Target, a bacterial ribonuclease P protein component: MNKKHRLSRSADFERAYRQGKSIAGRYAVLYYFNKSGEVGECGPRLGVSVSRKVGGAVVRNRVKRILKEVFRARQERLAPDYDYVIIARTGLAEYIDKNRFEDVSGMVEDLFRRADLIQEAD

Starting design, a 71-residue minibinder: SNEEIERLLEILERAADPVQRIIDRHLGIGEDDDEDGEEIDLSEDLFEELHEEKNYLVDMIQALEKIRNAQ

The predicted pose of the binder on its target:
């Protein structure tokens, strides 16, 4: 994932979930914070956190990698003036194992759609 | 006045912190040095309600910030 689309600073990550709004899904929670008017990095950024309930470190790192890939595939169509945080919930690792990437991608996209964050083509 | 708006913002932000802390503990995320702290196990309905309550507080904070910035 391109560094300009990564939430690497803990203060920005914390701001998104302290001051942002959220949508709770079965397998993930999406936090989104409007950063319009800030000087600096443009475009959507992503931070990922994986609940300890999901599994051990190897499992959590795999889930984190897949969520970053889902974001990368969609970032051009997301509202650009936001910082996003996705929190993986219990059951997501099993969902990933039992489903295709496109199914996982669609589940995450539904969170963005419910928050009205999908930019329409054209 | 701006002083009154700032006090209301402080009150609302202080109300939002415990709500988010409960959400974090249910999700199993939180401070590393508090890793062994009490786990909270919420029903899905209550979990969704807490998110909605937090969103309402965020909306109120943002509305007050707009009023302050317009003055």
């Amino acid at each position: 994932m391109n560094k300009k689309h990564r939430l690497s600073r803990s203060a920005d990550f914390e701001r998104a979930y302290r001051q942002g709004k959220s949508i709770a899904g079965r397998y993930a929670v999406l936090y989104y914070f409007n950063k319009s008017g800030e000087v600096g990095e443009c475009g959507p950024r992503l931070g990922v956190s994986v609940s300890r309930k999901v599994g051990g470190a190897v499992v959590r790192n795999r889930v984190k990698r897949i969520l970053k890939e889902v974001f990368r595939a969609r970032q051009e169509r997301l509202a650009p003036d936001y910082d996003y945080v996705i929190i993986a919930r219990t059951g997501l690792a099993e969902y990933i194992d039992k489903n295709r990437f496109e199914d996982v991608s669609g589940m995450v996209e539904d969170l963005f759609r419910r928050a009205d964050l999908i930019q329409e083509a054209d | 006045s701006n002083e009154e708006i700032e006090r209301l913002l402080e009150i609302l932000e202080r109300a939002a912190d415990p709500v988010q802390r409960i959400i974090d503990r249910h999700l199993g995320i939180g401070e590393d040095d508090d890793e062994d702290g009490e786990e909270i196990d919420l029903s899905e309905d209550l979990f969704e309600e807490l998110h909605e309550e937090k969103n309402y507080l965020v909306d109120m904070i943002q509305a007050l910030e707009k009023i302050r910035n317009a003055q």

The site centres on target strand residues, including S22, A24, V29, Y31 and I87, bordered by Y17 and the basic R18, K21, R52, K53 and R89. The binder covers it with two helices and their connecting loop. Every structure here is predicted and every binding outcome computed from such structures, not measured. Each round mutates the reference, the best design so far, and is compared with it.

Round 1 makes E35->Q in the loop, where the glutamate forms a salt bridge with target R52. Introduced into this binder, the mutation is predicted to be neutral for binding and is not kept. Q35 has no lasting contact, and binder E39 leaves target K53, suggesting that these loop interactions contribute little.

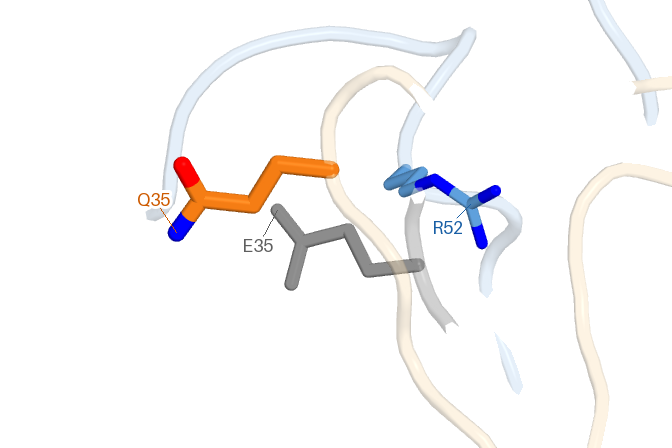
E35->Q near target R52, with the old binder laid onto the new pose (old side chain gray, new orange, target residues blue). Throughout, dashed lines are the polar contacts of just the one model drawn; the text goes by what most predictions agree on, which may be fewer bonds.

Round 2 makes V58->I in helix 2, where valine rests against target Q19, G20 and K21. Our calculations indicate no real effect on complex formation, so the reference stands. I58 meets Q19 and K21 but not G20, and its extra carbon apparently gains little on this polar edge.

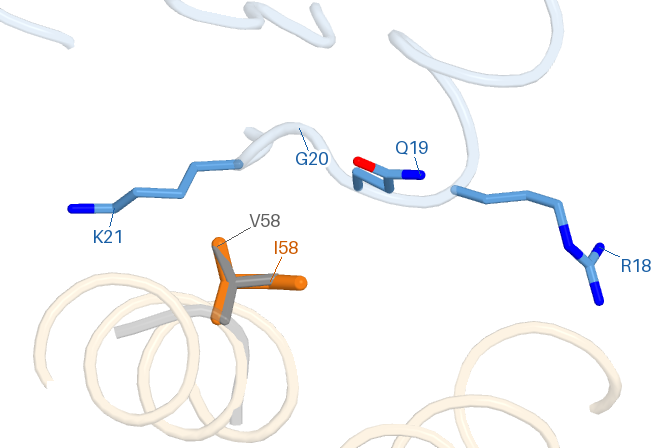
V58->I beside target R18, Q19, G20 and K21.

Round 3 makes I29->V at a loop residue lying against target S51 and I87. Modelled with the target, the variant is seemingly a stronger binder and becomes the reference. Valine keeps both partners, while binder E39 loses its contact with target K53. The contacts do not explain the gain.

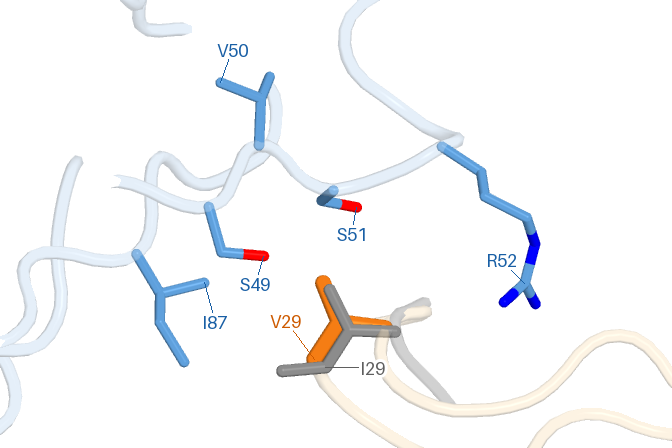
I29->V with target S49, V50, S51, R52 and I87.

Round 4 makes D24->M in helix 1, where aspartate only grazes target Y31. The mutation is a large predicted improvement for binding and is carried forward. M24 packs against target Y17 and I87. The likely reason is that a flexible nonpolar chain covers this hydrophobic patch, whereas a short carboxylate reaches little of it and is costly to remove from water.

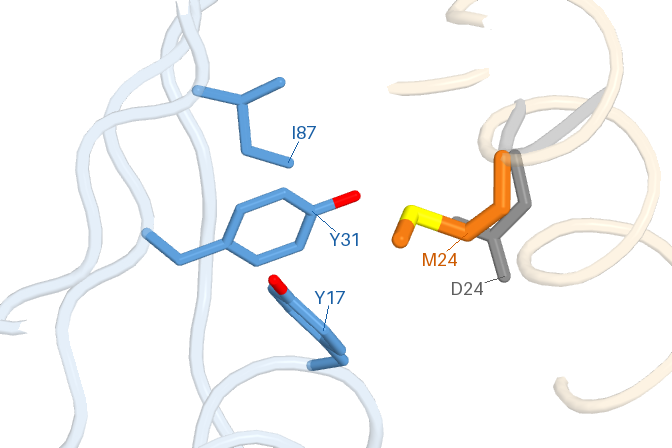
D24->M among target Y17, Y31 and I87.

Round 5 combines N2->V/Q20->A/M24->L/D36->G. In helix 1, N2 has no regular partner, Q20 lies against target Y17 and Y31 and hydrogen-bonds to the latter, and M24 covers target Y17 and I87. Loop residue D36 brushes target R52. Calculations indicate that the set strongly disfavors complex formation, and it is dropped. No reliable pose emerges. Alanine cannot make the hydrogen bond and leucine reshapes the packing, but neither effect is isolated.

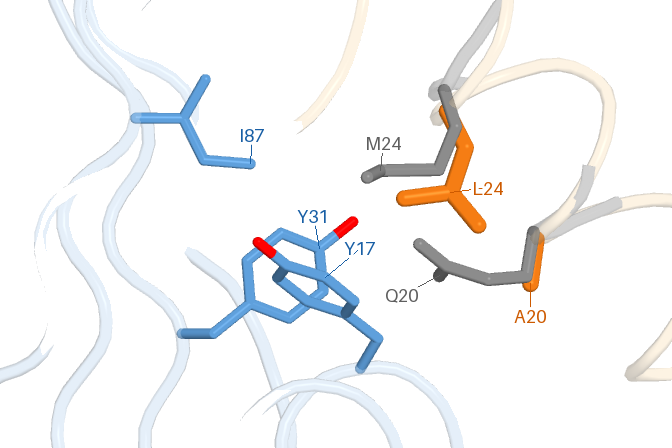
M24->L and Q20->A near target Y17, Y31 and I87, with the variant laid onto the earlier design's pose.

Round 6 combines E44->M/F47->I/H51->F/D59->R along helix 2. E44 and D59 form salt bridges with target R89 and K21, respectively. F47 and H51 both lie on target A24 and V29, with F47 also reaching R89 and H51 hydrogen-bonding to S22. The modelled variant appears a far weaker binder and is discarded. Its placement is uncertain, but removing two acids and a hydrogen-bonding ring, while adding positive charge near a lysine, plausibly spoils the polar match.

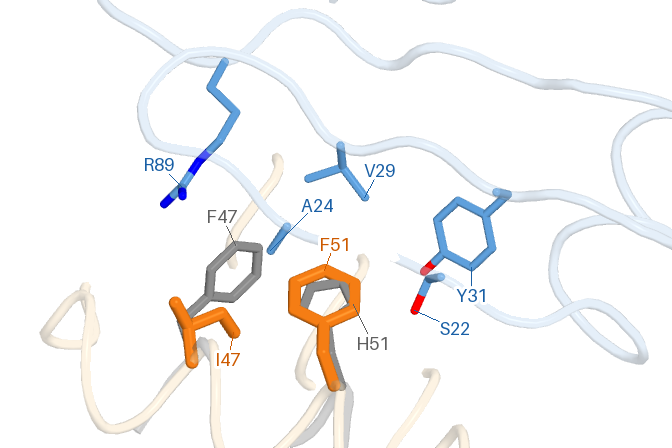
H51->F and F47->I with target S22, A24, V29, Y31 and R89.

Round 7 makes V29->M in the binder loop, where valine contacts target S51 and I87. The change is predicted to be neutral for binding, and valine stays. Methionine keeps both contacts, although binder G28 loses its backbone hydrogen bond to target R52. Since this longer residue is tolerated, size alone cannot explain valine's advantage over isoleucine.

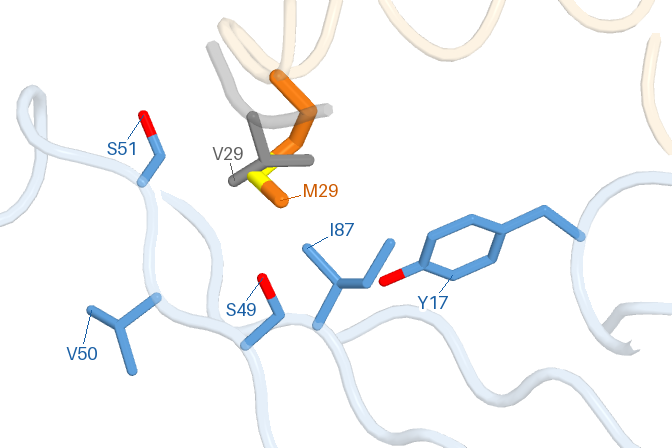
Binder V29->M with target Y17, S49, V50, S51 and I87.

Round 8 combines E35->N/E38->A/V58->I/Q62->S. The two loop glutamates have no stable partners in the reference, while in helix 2 V58 contacts target K21 and Q62 skims target Q19. The set is computed to be neutral toward complex formation and is not retained. I58 adds target Q19, S62 makes no lasting contact, and binder K54 gains a hydrogen bond to the target G20 backbone. These adjustments are probably too peripheral to matter.

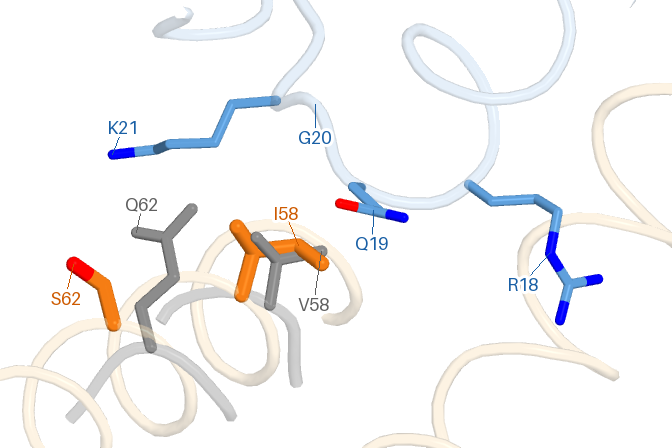
V58->I and Q62->S beside target R18, Q19, G20 and K21.

Round 9 makes E38->P at a loop position with no regular target contact. In the model the variant seems no different as a binder, leaving the reference unchanged. Proline also stays clear of the target, and this stretch appears to accommodate its restricted backbone.

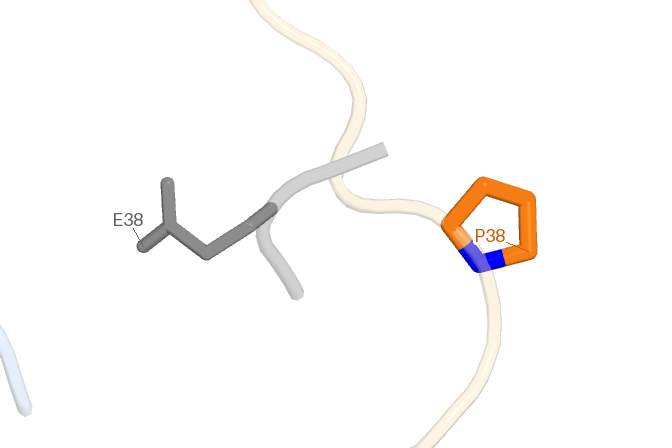
E38->P, with the old binder laid onto the new pose and no target residue close enough to draw.

Round 10 makes E39->P at the next loop residue, which also lacks a steady partner in the reference. The predicted effect on binding is neutral, and the mutation is not adopted. P39 gains no contact, so neither charge nor backbone freedom seems important here.

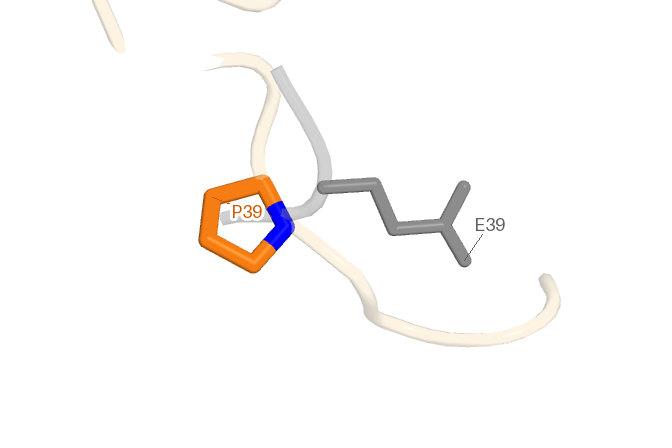
E39->P, with no target residue within drawing range.

Round 11 combines L27->A/E31->R/E44->R/F47->L. L27 in helix 1 packs against target V29, I87 and R89, with a backbone hydrogen bond to S51, and loop residue E31 grazes target R52. E44 pairs with target R89, and F47 covers target A24, V29 and R89. Our calculations indicate that the combination strongly disfavors complex formation, so it is set aside.

A27 retains only the backbone bond, L47 scarcely reaches R89, R31 has no partner, and R44 sits against the like-charged target R26. New contacts from binder V29, E39 and K54 to target S49, K53 and R18, respectively, do not compensate. Lost nonpolar packing and charge repulsion are both plausible causes.

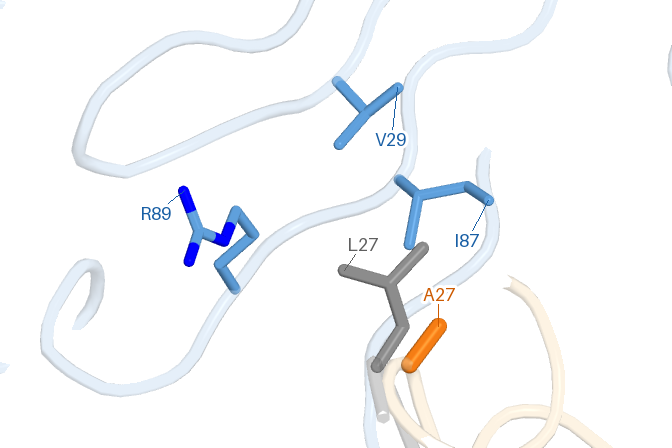
L27->A facing target V29, I87 and R89.

Round 12 combines E13->Q/D32->P/F47->H/Q62->N. E13 in helix 1 and D32 in the loop have no persistent contacts, F47 lies on target A24, V29 and R89, and Q62 brushes target Q19. Modelled in complex, the variant is seemingly a stronger binder, and all four mutations enter the reference.

Q13 now rests against target R18, while P32 and N62 make no steady contact. H47 touches the phenylalanine's partners only lightly, and binder H51 loses target V29. The new R18 contact or a stiffer loop could help, but no single mutation can be credited. Close packing at position 47 appears dispensable in this context.

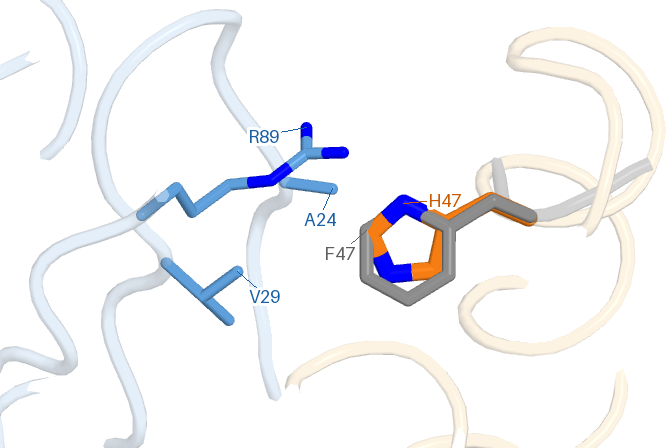
F47->H near target A24, V29 and R89.

Round 13 combines Q20->L/M24->F/D45->A/Y56->A. Q20 contacts target Y17 and hydrogen-bonds to Y31, M24 covers target Y17 and I87, and the two helix 2 residues have no regular partners. The set is a large predicted setback for binding and is not kept. No dependable pose is obtained. Leucine cannot replace the hydrogen bond and phenylalanine may crowd the patch, though this round cannot separate the effects.

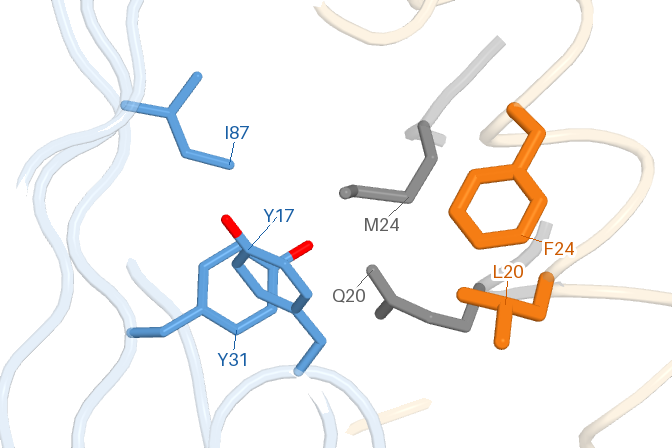
M24->F and Q20->L near target Y17, Y31 and I87, with the variant laid onto the earlier design's pose.

Round 14 makes L8->A early in helix 1, where leucine has no steady target contact. Calculations indicate little effect on complex formation, and the reference holds. Alanine likewise finds no partner and, as a good helix former, probably preserves the local structure.

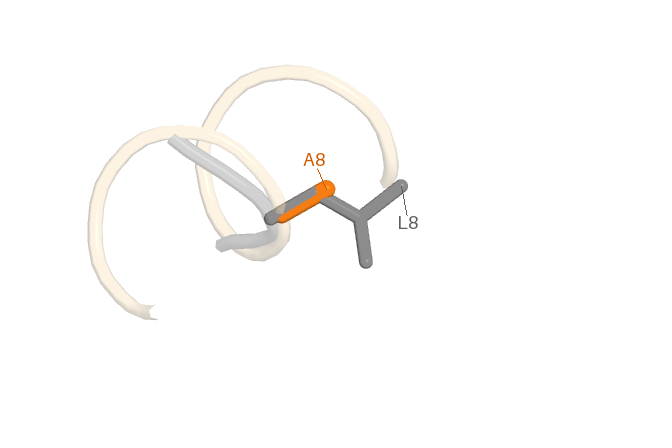
L8->A, with no target residue near enough to show.

Round 15 combines Q13->L/E39->D/E48->D/V58->I. Q13 contacts target R18 and V58 target K21, while E39 in the loop and E48 in helix 2 just reach target K53 and R114, respectively. The modelled variant seems no different as a binder and is not adopted.

L13 trades R18 for a faint contact with target Q19, and D48 grazes target A24. D39 forms a salt bridge with target R52 and packs against K53. I58 spans target Q19 to K21, and binder K54 hydrogen-bonds to the target G20 backbone. These extra rim contacts either contribute little or are offset by the losses.

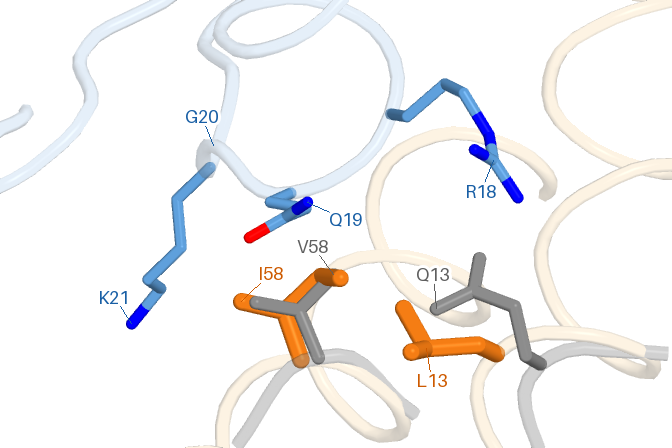
V58->I and Q13->L with target R18, Q19, G20 and K21.

Round 16 makes Q20->L alone, replacing the glutamine that lies against target Y17 and Y31 and hydrogen-bonds to Y31. The mutation is predicted to be a large setback for binding, so glutamine stays. The variant cannot be placed with confidence. Leucine is similar in size but branched and nonpolar, suggesting that the amide's hydrogen bond or shape is needed. This mutation could suffice to explain round 13, and the inference also fits Q20->A in round 5.

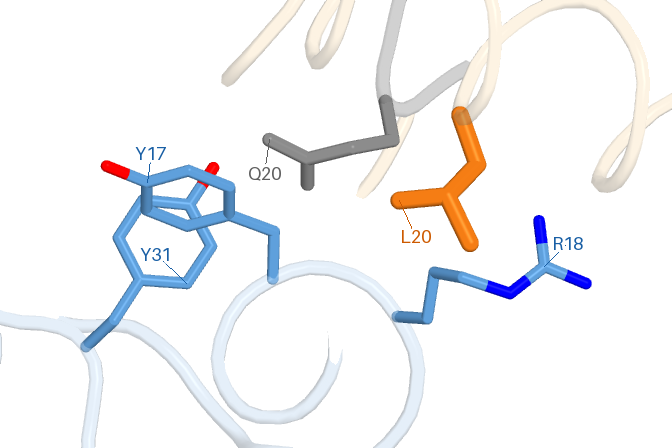
Q20->L among target Y17, R18 and Y31.

Round 17 makes E6->L at a helix 1 position without a regular target partner. It is computed to be neutral toward complex formation and is not retained. Leucine makes no contact either, so the added hydrophobic surface presumably has nothing on the target to cover.

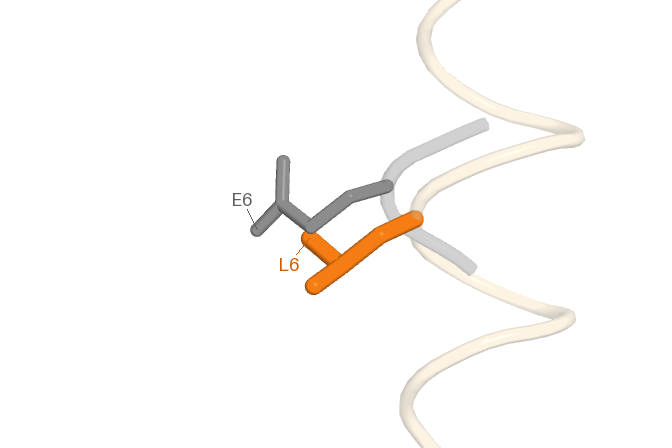
E6->L, with no target residue close enough to draw.

Round 18 makes E3->A near the start of helix 1, where glutamate has no lasting target contact. The modelled variant appears to bind about as well as the reference, which stands. Alanine also has no partner, consistent with this end of the helix lying outside the interface.

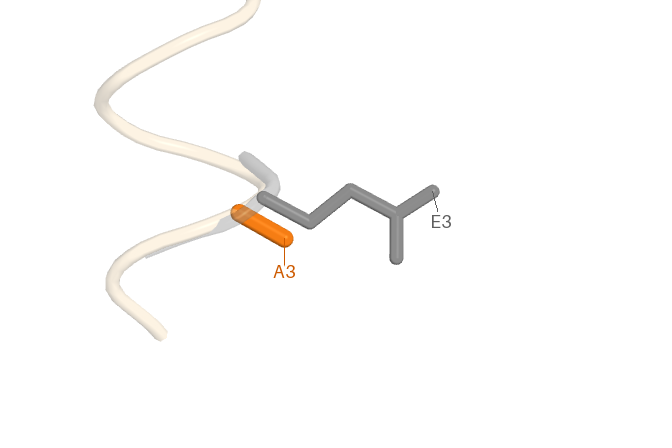
E3->A, with no target residue in drawing range.

Round 19 combines M24->L/V29->E/H51->Y/V58->Y. Binder M24 and V29 share target I87 and also contact Y17 and S51, respectively. H51 hydrogen-bonds to target S22 and lies on A24, and V58 meets target K21. Together the mutations are a large predicted setback for binding and are discarded. No trustworthy pose results. A carboxylate beside target I87 or crowding by the tyrosines could be responsible. M24->L appears here and in round 5, but never alone, so its role is unresolved.

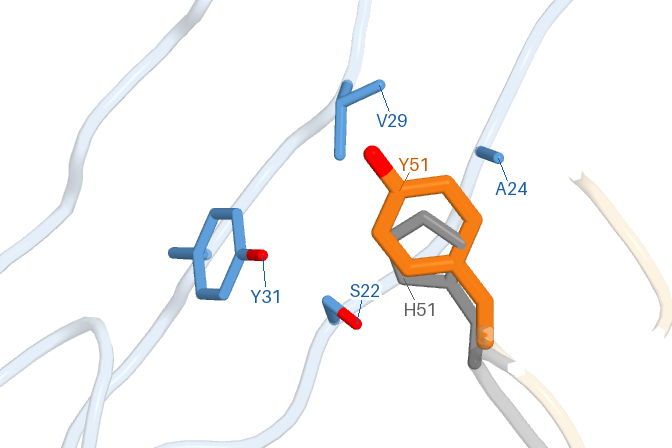
H51->Y with target S22, A24, V29 and Y31.

The best design overall is the round 12 reference, carrying E13->Q/D24->M/I29->V/D32->P/F47->H/Q62->N. It has a confidently modelled interface and is predicted to bind far better than the starting design.

Final sequence: SNEEIERLLEILQRAADPVQRIIMRHLGVGEPDDEDGEEIDLSEDLHEELHEEKNYLVDMINALEKIRNAQ

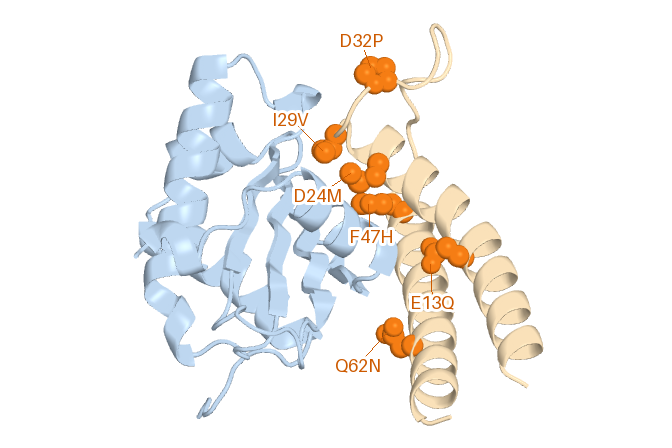
The whole final complex, with the target pale blue, the binder pale orange and side chains that differ from the start as orange spheres.

The predictions favor a binder that covers the target's hydrophobic patch while satisfying the polar groups beside it. The clearest evidence is for methionine rather than aspartate at binder position 24, against target Y17 and I87, and for glutamine at position 20, hydrogen-bonded to target Y31. Position 29 favors valine or methionine against target S51 and I87, and the neighboring binder backbone hydrogen-bonds to target S51, R52 and K53.

Other features are supported less directly, by the modelled contacts or by combined mutations. Binder L27 supplies nonpolar bulk against target V29, I87 and R89, and binder H51 and N55 hydrogen-bond to target S22. The binder acids D17, E44 and D59 pair with target R18, R89 and K21, respectively. Histidine is acceptable at position 47 in the combination tested.

The predictions argue against replacing the amide at position 20 with a nonpolar group and, more tentatively, against shrinking L27, placing charge at 29, enlarging H51 or turning the interface acids into arginines. Binder positions 3, 6, 8, 35, 38 and 39, and isoleucine at 58, tolerate the changes tried but offer no predicted gain.